The site considered here, on a glycosyltransferase from the Pseudomonadota, poses a problem of mixed charge. The target presents acids (Glu13, Glu23, Glu45, Glu48) close to lysines (Lys14, Lys30) and a group of histidines (His35, His38, His39), with nonpolar surface at Val16, Phe18, Ile26 and Ile40. A binder must match charge in some places and cover greasy surface in others. The binder is a nanobody, a single antibody domain that meets the target through three loops, CDR1 to CDR3. Residues are numbered sequentially along each chain.

Target sequence: MNIFQIFISDEGEKDVVFSPYLEMAINSVKSSIPHTSHHIYSHQELREWIQHEYGNEILQAFDKLIPYAFKADLARYLLLYKFGGWYFDISVRVLNGVNVGNDIDFITFFDMPLYSKVSYACNNAIIYSKAKSIILEDTINEVLKNIANENYGKSVLAPTGPICLGKFVAKHTEKLNIHTGLFTELTPSYPNKNRGFVLDNGILFALHKPGNIGGDLTQLGAKGTNNYGELYRVRNIYNKNIHLPNDLILNYNI

Starting binder sequence: QVQLVESGGGLVRPGGSLRLSCAASGSTAIIDAMGWYRQAPGKQRELVARITYGGSTDYADSVKGRFTISRDNAKNAVYLQMNSLKPEDTAVYYCNAEPSFPRRPDYWGQGTQVTVSS

Backbone model:
């Protein structure tokens, strides 16, 4: 069982120092989830791995994304597609372990529809997948298409995020053993403060990061990150100097 | 940034036991697997035992059933219980820690001598 996490920042330092909150969150994943390997990918490590595994055009698609959260969205799908296993955002605090049976193809969580404005969005902060999942293949190819066409979609969640993922989770529900939990507010009287991930058996699996931070981890003590919500609002999520073919897809013919 | 401090080596007779300890200091979030390698004079360093933060273990065939690795995550410490020691177990034992970042080099302790002889 592989565990993947991603931390993209401006600092390419060999010895990243996480804040006490982020250290506690990362350790909660390692202690709670049965695994044989745990990897945290930095920005440069992702670039090198993507180039080696998928070639220069996929790397250019990754580089064309400006928001670090969007880069991390594409990268988590690529890692899980190649290797299978678990992905966790580094800010997520896991509260309970889970053993994944060999028959389970995918684990995800419905995103909150009052914020996503769609019925099918899947929060991508936590994903389990077998390797070579058709869900992730379709998601990656849609993300590559969005990048190549500089598509903003209807919201910040559409180009790479929960709306894109949830679309293809929904498409494949009849063919795959998909366990879908709920990303929800735990106390309705305190929205935006107590959000968590509830498994489809009702167990509180994990807590979301504190505060209403739109992918910028500076309030959690991270350095050299950026704010994807702000970049989306000012229409600056794509590097206009990088041009991609409109038919770019994941398959080995690229 | 991460320092490994080993203890528990020494001289023991064949059939005896020793317990090695290794404590990690610094940022522990960047460390997953810890364990021991050993190096006898004139030989290459070899894996003895490995344990992940989640408790998955790996042993060299030559020590299976005789050595037991364990871990205390609250103390960032790993322990090697060595039973039924043989002269061929004589080596310098190095604590090792594997970083979660894939391209960073492993962390190594200074080594502790284990000598099994009459």

Structures and binding effects alike are computed here, not measured, and any of them may be wrong. Each step is compared with the parent, the best-ranked design up to that point.

The first step makes three replacements: Arg50Phe in CDR2, and Arg103Lys and Arg104Tyr in CDR3. In the parent, binder Arg50 only grazes target Thr36. Arg103 lies against Glu45 and Glu48, with a salt bridge to Glu48 and a backbone hydrogen bond to Glu45, while the side chain of Arg104 hydrogen-bonds to the backbone of Glu13 and Lys14. Bearing the Arg50Phe, Arg103Lys and Arg104Tyr substitutions, the binder is predicted to bind the target far less strongly, and the parent stays. The model settles on no placement it can trust, so there are no new contacts to read. The loss of positive charge near Glu13 may contribute, but the three replacements cannot be separated.

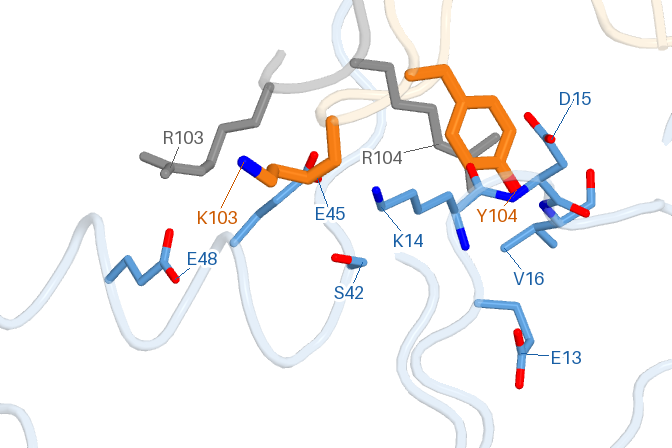
Arg104Tyr and Arg103Lys laid onto the parent's pose, near target Glu13, Lys14, Glu45 and Glu48; old side chains are gray, new ones orange and target residues blue. Only one of the repeated predictions is pictured each time, with dashes for its possible hydrogen bonds; the text goes by what most predictions agree on, which may be fewer bonds.

The second step is Asp32Tyr in CDR1. Binder Asp32 sits among target Lys30, His35 and His38 and hydrogen-bonds to His35. Variant Asp32Tyr on the binder; predicted affinity is greatly decreased relative to the parent, which is retained. Again no reliable placement emerges. Tyrosine is bulkier and lacks the negative charge that suits a neighbourhood of lysine and histidines, which probably explains the loss.

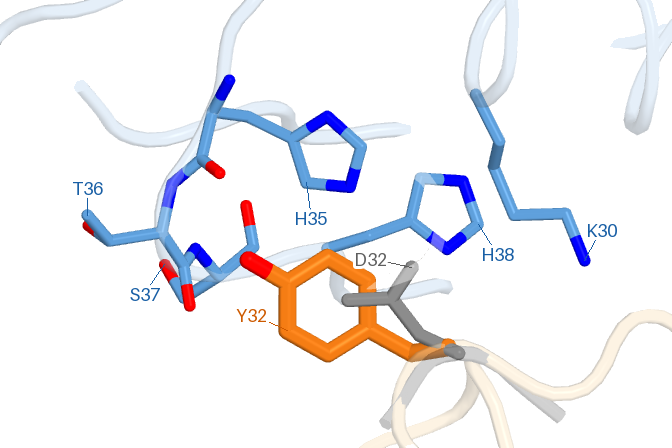
Asp32Tyr laid onto the parent's pose, with target Lys30, His35 and His38.

Next comes Arg50His in CDR2, at a position whose arginine makes only slight contact with target Thr36. In silico, Arg50His should lower affinity for the target by a large margin, and the parent is unchanged. His50 has no steady contact of its own, and two neighbours suffer: Asp32 loses its hydrogen bond to His35, and Tyr53 loses its contact with Asn27. Histidine is shorter than arginine and less reliably charged, which may unsettle the loops, though the contacts do not fully account for so large an effect.

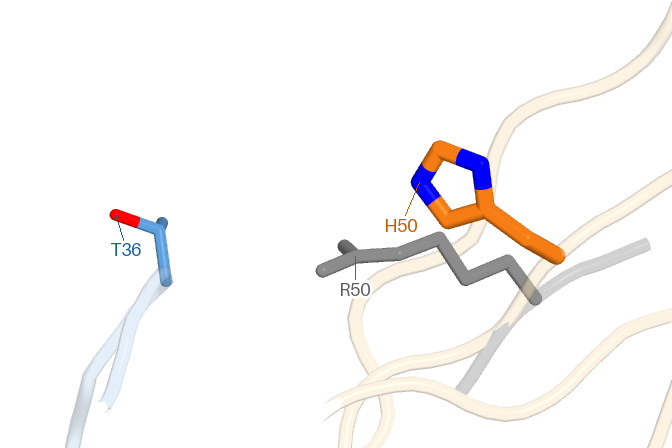
Arg50His, with target Thr36.

The fourth step is Ile31Phe in CDR1. Binder Ile31 contributes a hydrogen bond from its backbone to target Lys30. Binding-wise, the Ile31Phe variant is predicted to be severely impaired, so Ile31 remains. The model offers no dependable pose. A plausible reason is size: the larger aromatic ring may not be accommodated here.

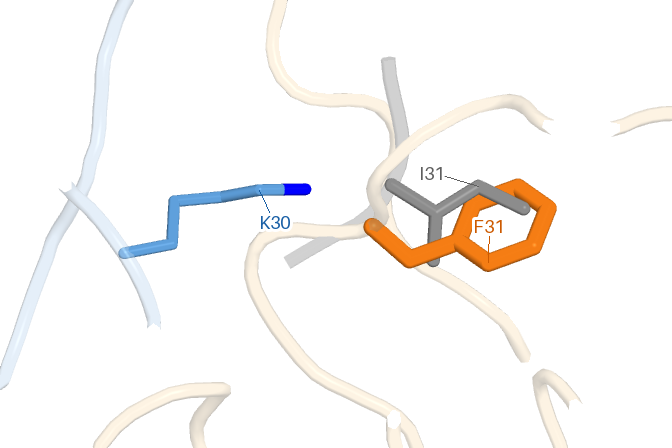
Ile31Phe laid onto the parent's pose, with target Lys30.

Three replacements follow together: Ile30Leu and Ile31Val in CDR1, and Pro102Lys in CDR3. Binder Ile30 covers target Phe18, Ile31 holds its backbone bond to Lys30, and Pro102 rests against His39 and Tyr41. Bearing the Ile30Leu, Ile31Val and Pro102Lys substitutions, the binder is predicted to bind the target more strongly, and all three pass into the new parent. Leu30 and Val31 reproduce the contacts of their predecessors. The side chain of Lys102 hydrogen-bonds to the backbone of His38 and still touches His39; nearby, Arg103 now reaches Glu13. The polar lysine contact is a likely contributor, but no single replacement can be credited.

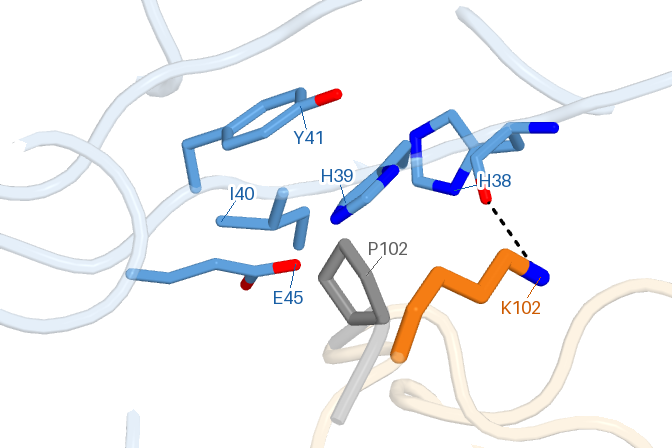
Pro102Lys, with target His38, His39 and Tyr41.

The sixth step is Gly54Tyr in CDR2. Binder Gly54 has no side chain and meets the target through a backbone-to-backbone hydrogen bond with Lys30. Variant Gly54Tyr on the binder; predicted affinity is increased relative to the parent, and Tyr54 is carried forward. The backbone bond survives, and the new side chain lies against Ser32, Ile33 and Pro34. The added aromatic surface probably accounts for the gain.

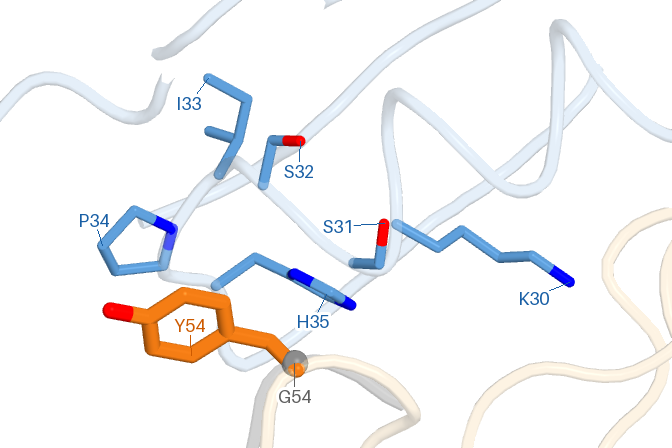
Gly54Tyr, with target Lys30, Ser32, Ile33 and Pro34.

The next step combines Thr52His and Tyr54Gln in CDR2 with Arg104Gly in CDR3. Binder Thr52 touches target His35 and Thr36, and Tyr54 has the contacts just described. The side chain of Arg104 now bonds to the backbone of Glu13 and Val16 and lies along Glu13 and Lys14. In silico, Thr52His, Tyr54Gln and Arg104Gly together should greatly lower affinity for the target, and none is kept. No trustworthy placement is found. Glycine removes the whole charged side chain at 104, a probable part of the damage, though the shares of the three remain unknown.

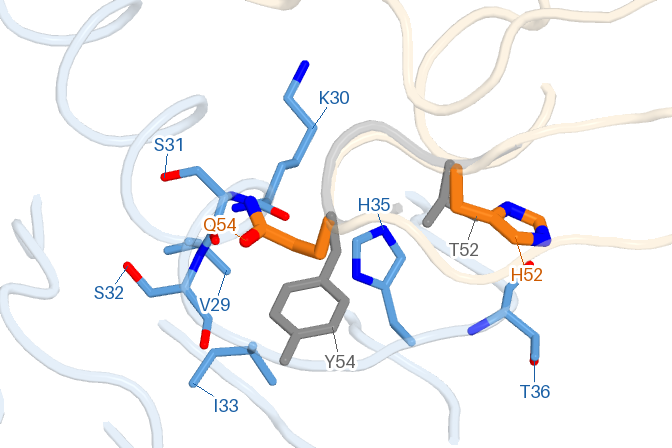
Tyr54Gln and Thr52His laid onto the parent's pose, with target Lys30, Ile33, His35 and Thr36.

Val31Gln returns to CDR1, where binder Val31 supplies the backbone hydrogen bond to target Lys30. Binding-wise, the Val31Gln variant is predicted to be much impaired, and Val31 stays. The binder shifts to a different pose, in which Gln31 touches His39 and hydrogen-bonds to Tyr41. Polarity in place of a small nonpolar side chain may favour this rearrangement; the new hydrogen bond evidently does not compensate in the model.

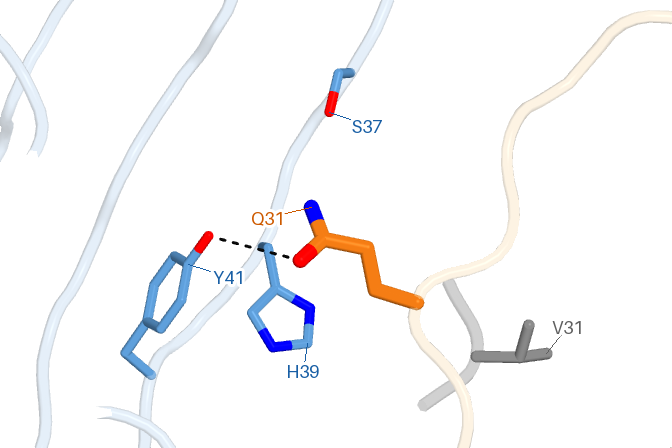
Val31Gln, with the old binder laid onto the new pose, near target His39 and Tyr41.

Arg104Val then alters CDR3 alone, at the arginine bound to the backbone of target Glu13 and Val16. Bearing the Arg104Val substitution, the binder is predicted to bind the target far less strongly, so Arg104 is retained. The model gives no pose worth interpreting. Valine is short and nonpolar and can neither form the side-chain hydrogen bonds nor bring positive charge near Glu13, the likely cause.

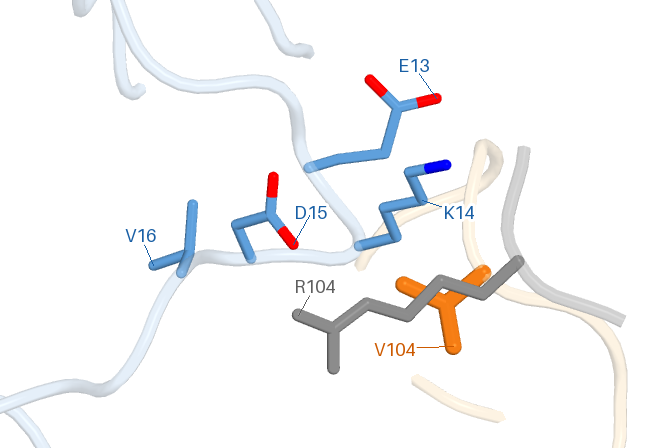
Arg104Val laid onto the parent's pose, with target Glu13, Lys14 and Val16.

Tyr53Asp is the next replacement, in CDR2. Binder Tyr53 lies across target Asn27, Lys30 and Ser31. Variant Tyr53Asp on the binder; predicted affinity is decreased relative to the parent, which is kept. Asp53 gains a salt bridge with Lys30 but touches nothing else. Asp32 moves from Lys30 and His35 towards Ser37 and the backbone of His38, and Arg103 loses its salt bridge with Glu13. The new charge pair apparently does not repay the loss of the broad aromatic side chain.

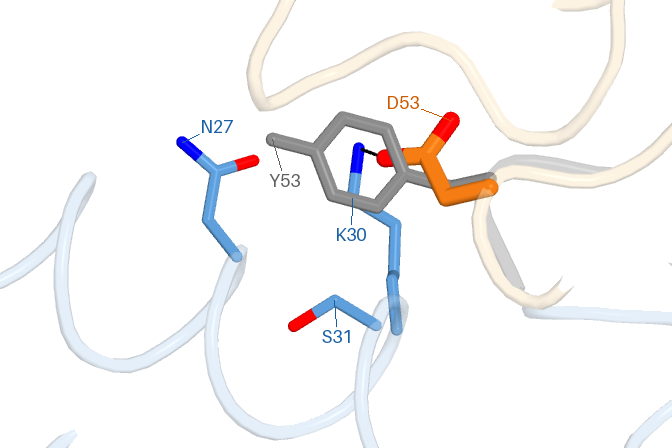
Tyr53Asp, with target Asn27, Lys30 and Ser31.

The same tyrosine is exchanged in Tyr53Asn, from the same set of contacts with Asn27, Lys30 and Ser31. In silico, Tyr53Asn should lower affinity for the target, and Tyr53 remains. Asn53 reaches only Lys30. Asp32 exchanges its bond to His35 for a salt bridge with Lys30 and a hydrogen bond to His38, while Ser100 loses its own bond to His38. As with aspartate, the smaller polar side chain probably covers too little surface.

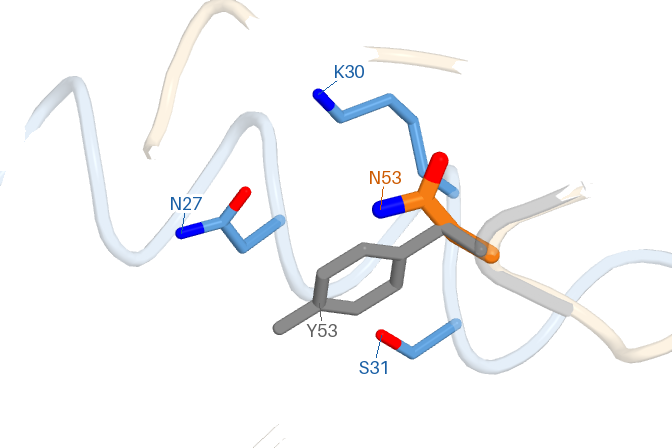
Tyr53Asn, with target Asn27, Lys30 and Ser31.

Ala29Asn concerns CDR1, where binder Ala29 touches target Glu23 and Ile26 and hydrogen-bonds through its backbone to Lys30. Binding-wise, the Ala29Asn variant is predicted to be essentially unchanged, and the parent keeps its alanine. Asn29 preserves the backbone bond and the contact with Glu23 but loses Ile26, and Tyr53 lets go of Asn27. The retained backbone bond may explain why so little changes.

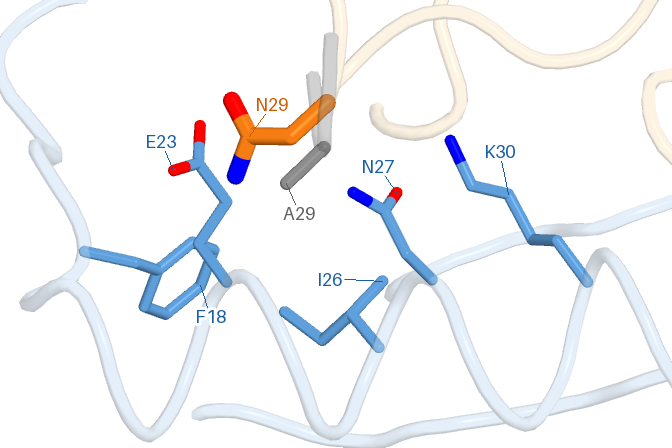
Ala29Asn, with target Glu23, Ile26, Asn27 and Lys30.

Another triple step joins Leu30Ile and Asp32Tyr in CDR1 to Ser100Lys in CDR3. Binder Leu30 covers target Phe18; Asp32 sits among Lys30, His35 and His38; Ser100 hydrogen-bonds to His38 and pairs backbone to backbone with Ile40. Bearing the Leu30Ile, Asp32Tyr and Ser100Lys substitutions, the binder is predicted to bind the target far less strongly, and none is adopted. The model commits to no pose. Asp32Tyr alone has the same predicted effect, so it may suffice here; the other two cannot be judged.

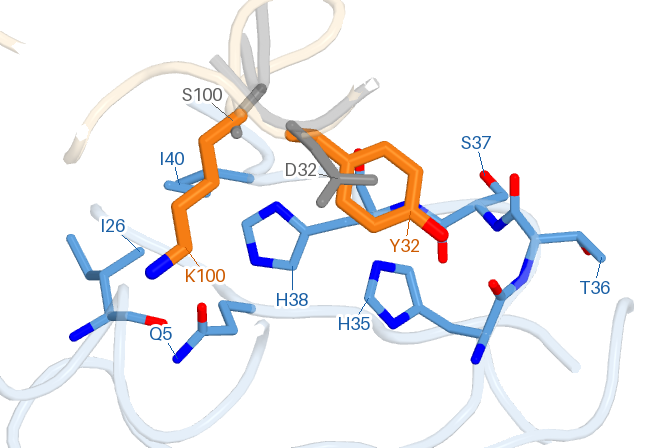
Ser100Lys and Asp32Tyr laid onto the parent's pose, with target Lys30, His35, His38 and Ile40.

The following step comprises Val31Tyr in CDR1, Ser56Gln in CDR2 and Arg104Trp in CDR3. Binder Val31 has its backbone bond to Lys30, the side chain of Ser56 hydrogen-bonds to the backbone of target His35, and Arg104 holds the backbone of Glu13 and Val16. Variant Val31Tyr, Ser56Gln and Arg104Trp on the binder; predicted affinity is greatly decreased relative to the parent, which stands. Tyr31 keeps the backbone bond, but Gln56 and Trp104 retain only marginal contact, and Lys102 loses its bond to His38. Tryptophan brings size without positive charge, a probable handicap near Glu13, though the blame remains shared.

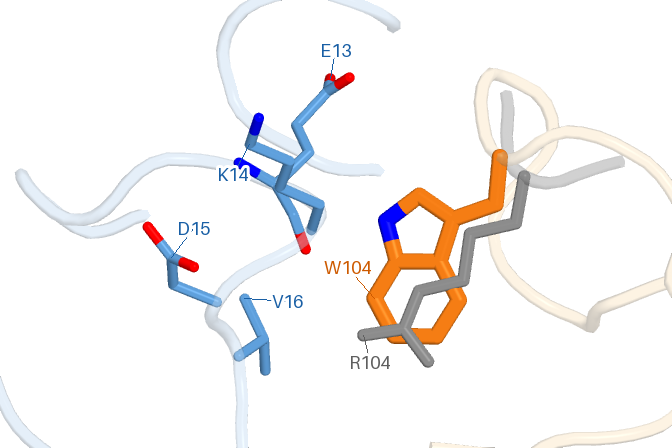
Arg104Trp, with target Glu13, Lys14 and Val16.

Tyr54Gly in CDR2 is next combined with Ser100Thr and Arg103Gly in CDR3. Binder Tyr54 covers target Ser32, Ile33 and Pro34, Ser100 bonds to His38 and Ile40, and Arg103 forms salt bridges with Glu13 and Glu48. In silico, Tyr54Gly, Ser100Thr and Arg103Gly together should greatly lower affinity for the target, and all are dropped. Gly54 and Gly103 keep only faint contacts. Thr100 retains the backbone pairing with Ile40 but not the hydrogen bond to His38. Losing the charge opposite two glutamates probably matters, but this step does not isolate it.

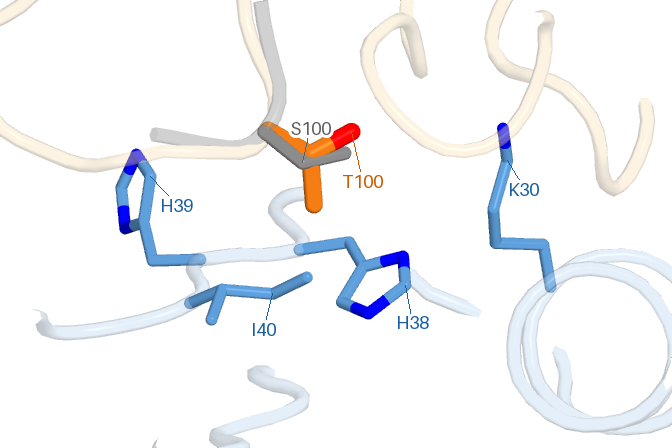
Ser100Thr, with target His38 and Ile40.

Tyr54Asp changes the same CDR2 position, from the tyrosine resting on target Ser32, Ile33 and Pro34 and paired through its backbone with Lys30. Binding-wise, the Tyr54Asp variant is predicted to be improved, and Asp54 enters the parent. Its backbone now pairs with His35, and it touches His35 and Thr36. Tyr53 also reaches His35, while Asp32 turns to Ser37 and the backbone of His38. A negative side chain plausibly suits the surroundings of His35 and Lys30 better than an uncharged ring.

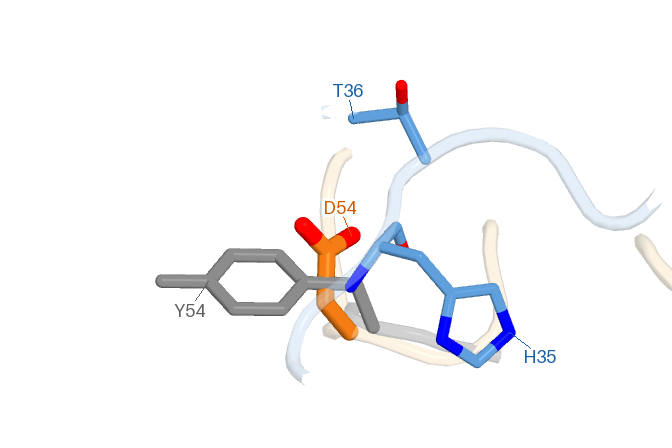
Tyr54Asp, with the old binder laid onto the new pose, near target His35 and Thr36.

This last parent is the best design overall, and is predicted to bind far more strongly than the starting one. It carries Ile30Leu, Ile31Val, Gly54Asp and Pro102Lys.

Final binder sequence: QVQLVESGGGLVRPGGSLRLSCAASGSTALVDAMGWYRQAPGKQRELVARITYDGSTDYADSVKGRFTISRDNAKNAVYLQMNSLKPEDTAVYYCNAEPSFKRRPDYWGQGTQVTVSS

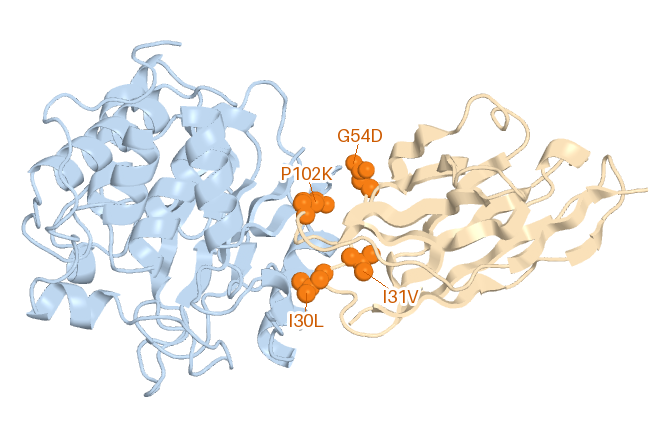
The whole final complex, with the target pale blue, the binder pale orange and the side chains that differ from the start shown as orange spheres.

Taken together, the predictions favor a binder that places positive charge against the target's glutamates and negative charge near its lysine and histidines. Arg104 is the clearest requirement: valine alone is ruinous in the model, and tyrosine, glycine and tryptophan fail in company. Arg103, facing Glu13, Glu45 and Glu48, is best kept as arginine, although its replacements are never seen alone. Arg50 also merits keeping despite its modest contacts.

In CDR1, position 32 calls for aspartate rather than a bulky tyrosine. Position 31 favors a small, branched, nonpolar side chain, since phenylalanine and glutamine each do serious harm alone. Leucine at 30 serves against Phe18, and position 29 tolerates asparagine. In CDR2, position 53 needs its broad aromatic side chain; a salt bridge to Lys30 is no substitute. Position 54 improves from glycine to tyrosine and again to aspartate. In CDR3, Lys102 looks useful beside His38 and His39, but its benefit is entangled with the changes at 30 and 31. Ser100, Thr52 and Ser56 make sensible contacts, yet their replacements appear only in combination, so their individual importance remains open.

What the predictions advise against is removing arginines that face the acids, adding bulk at positions 31 or 32, and counting a new polar contact as a gain when it costs an established one.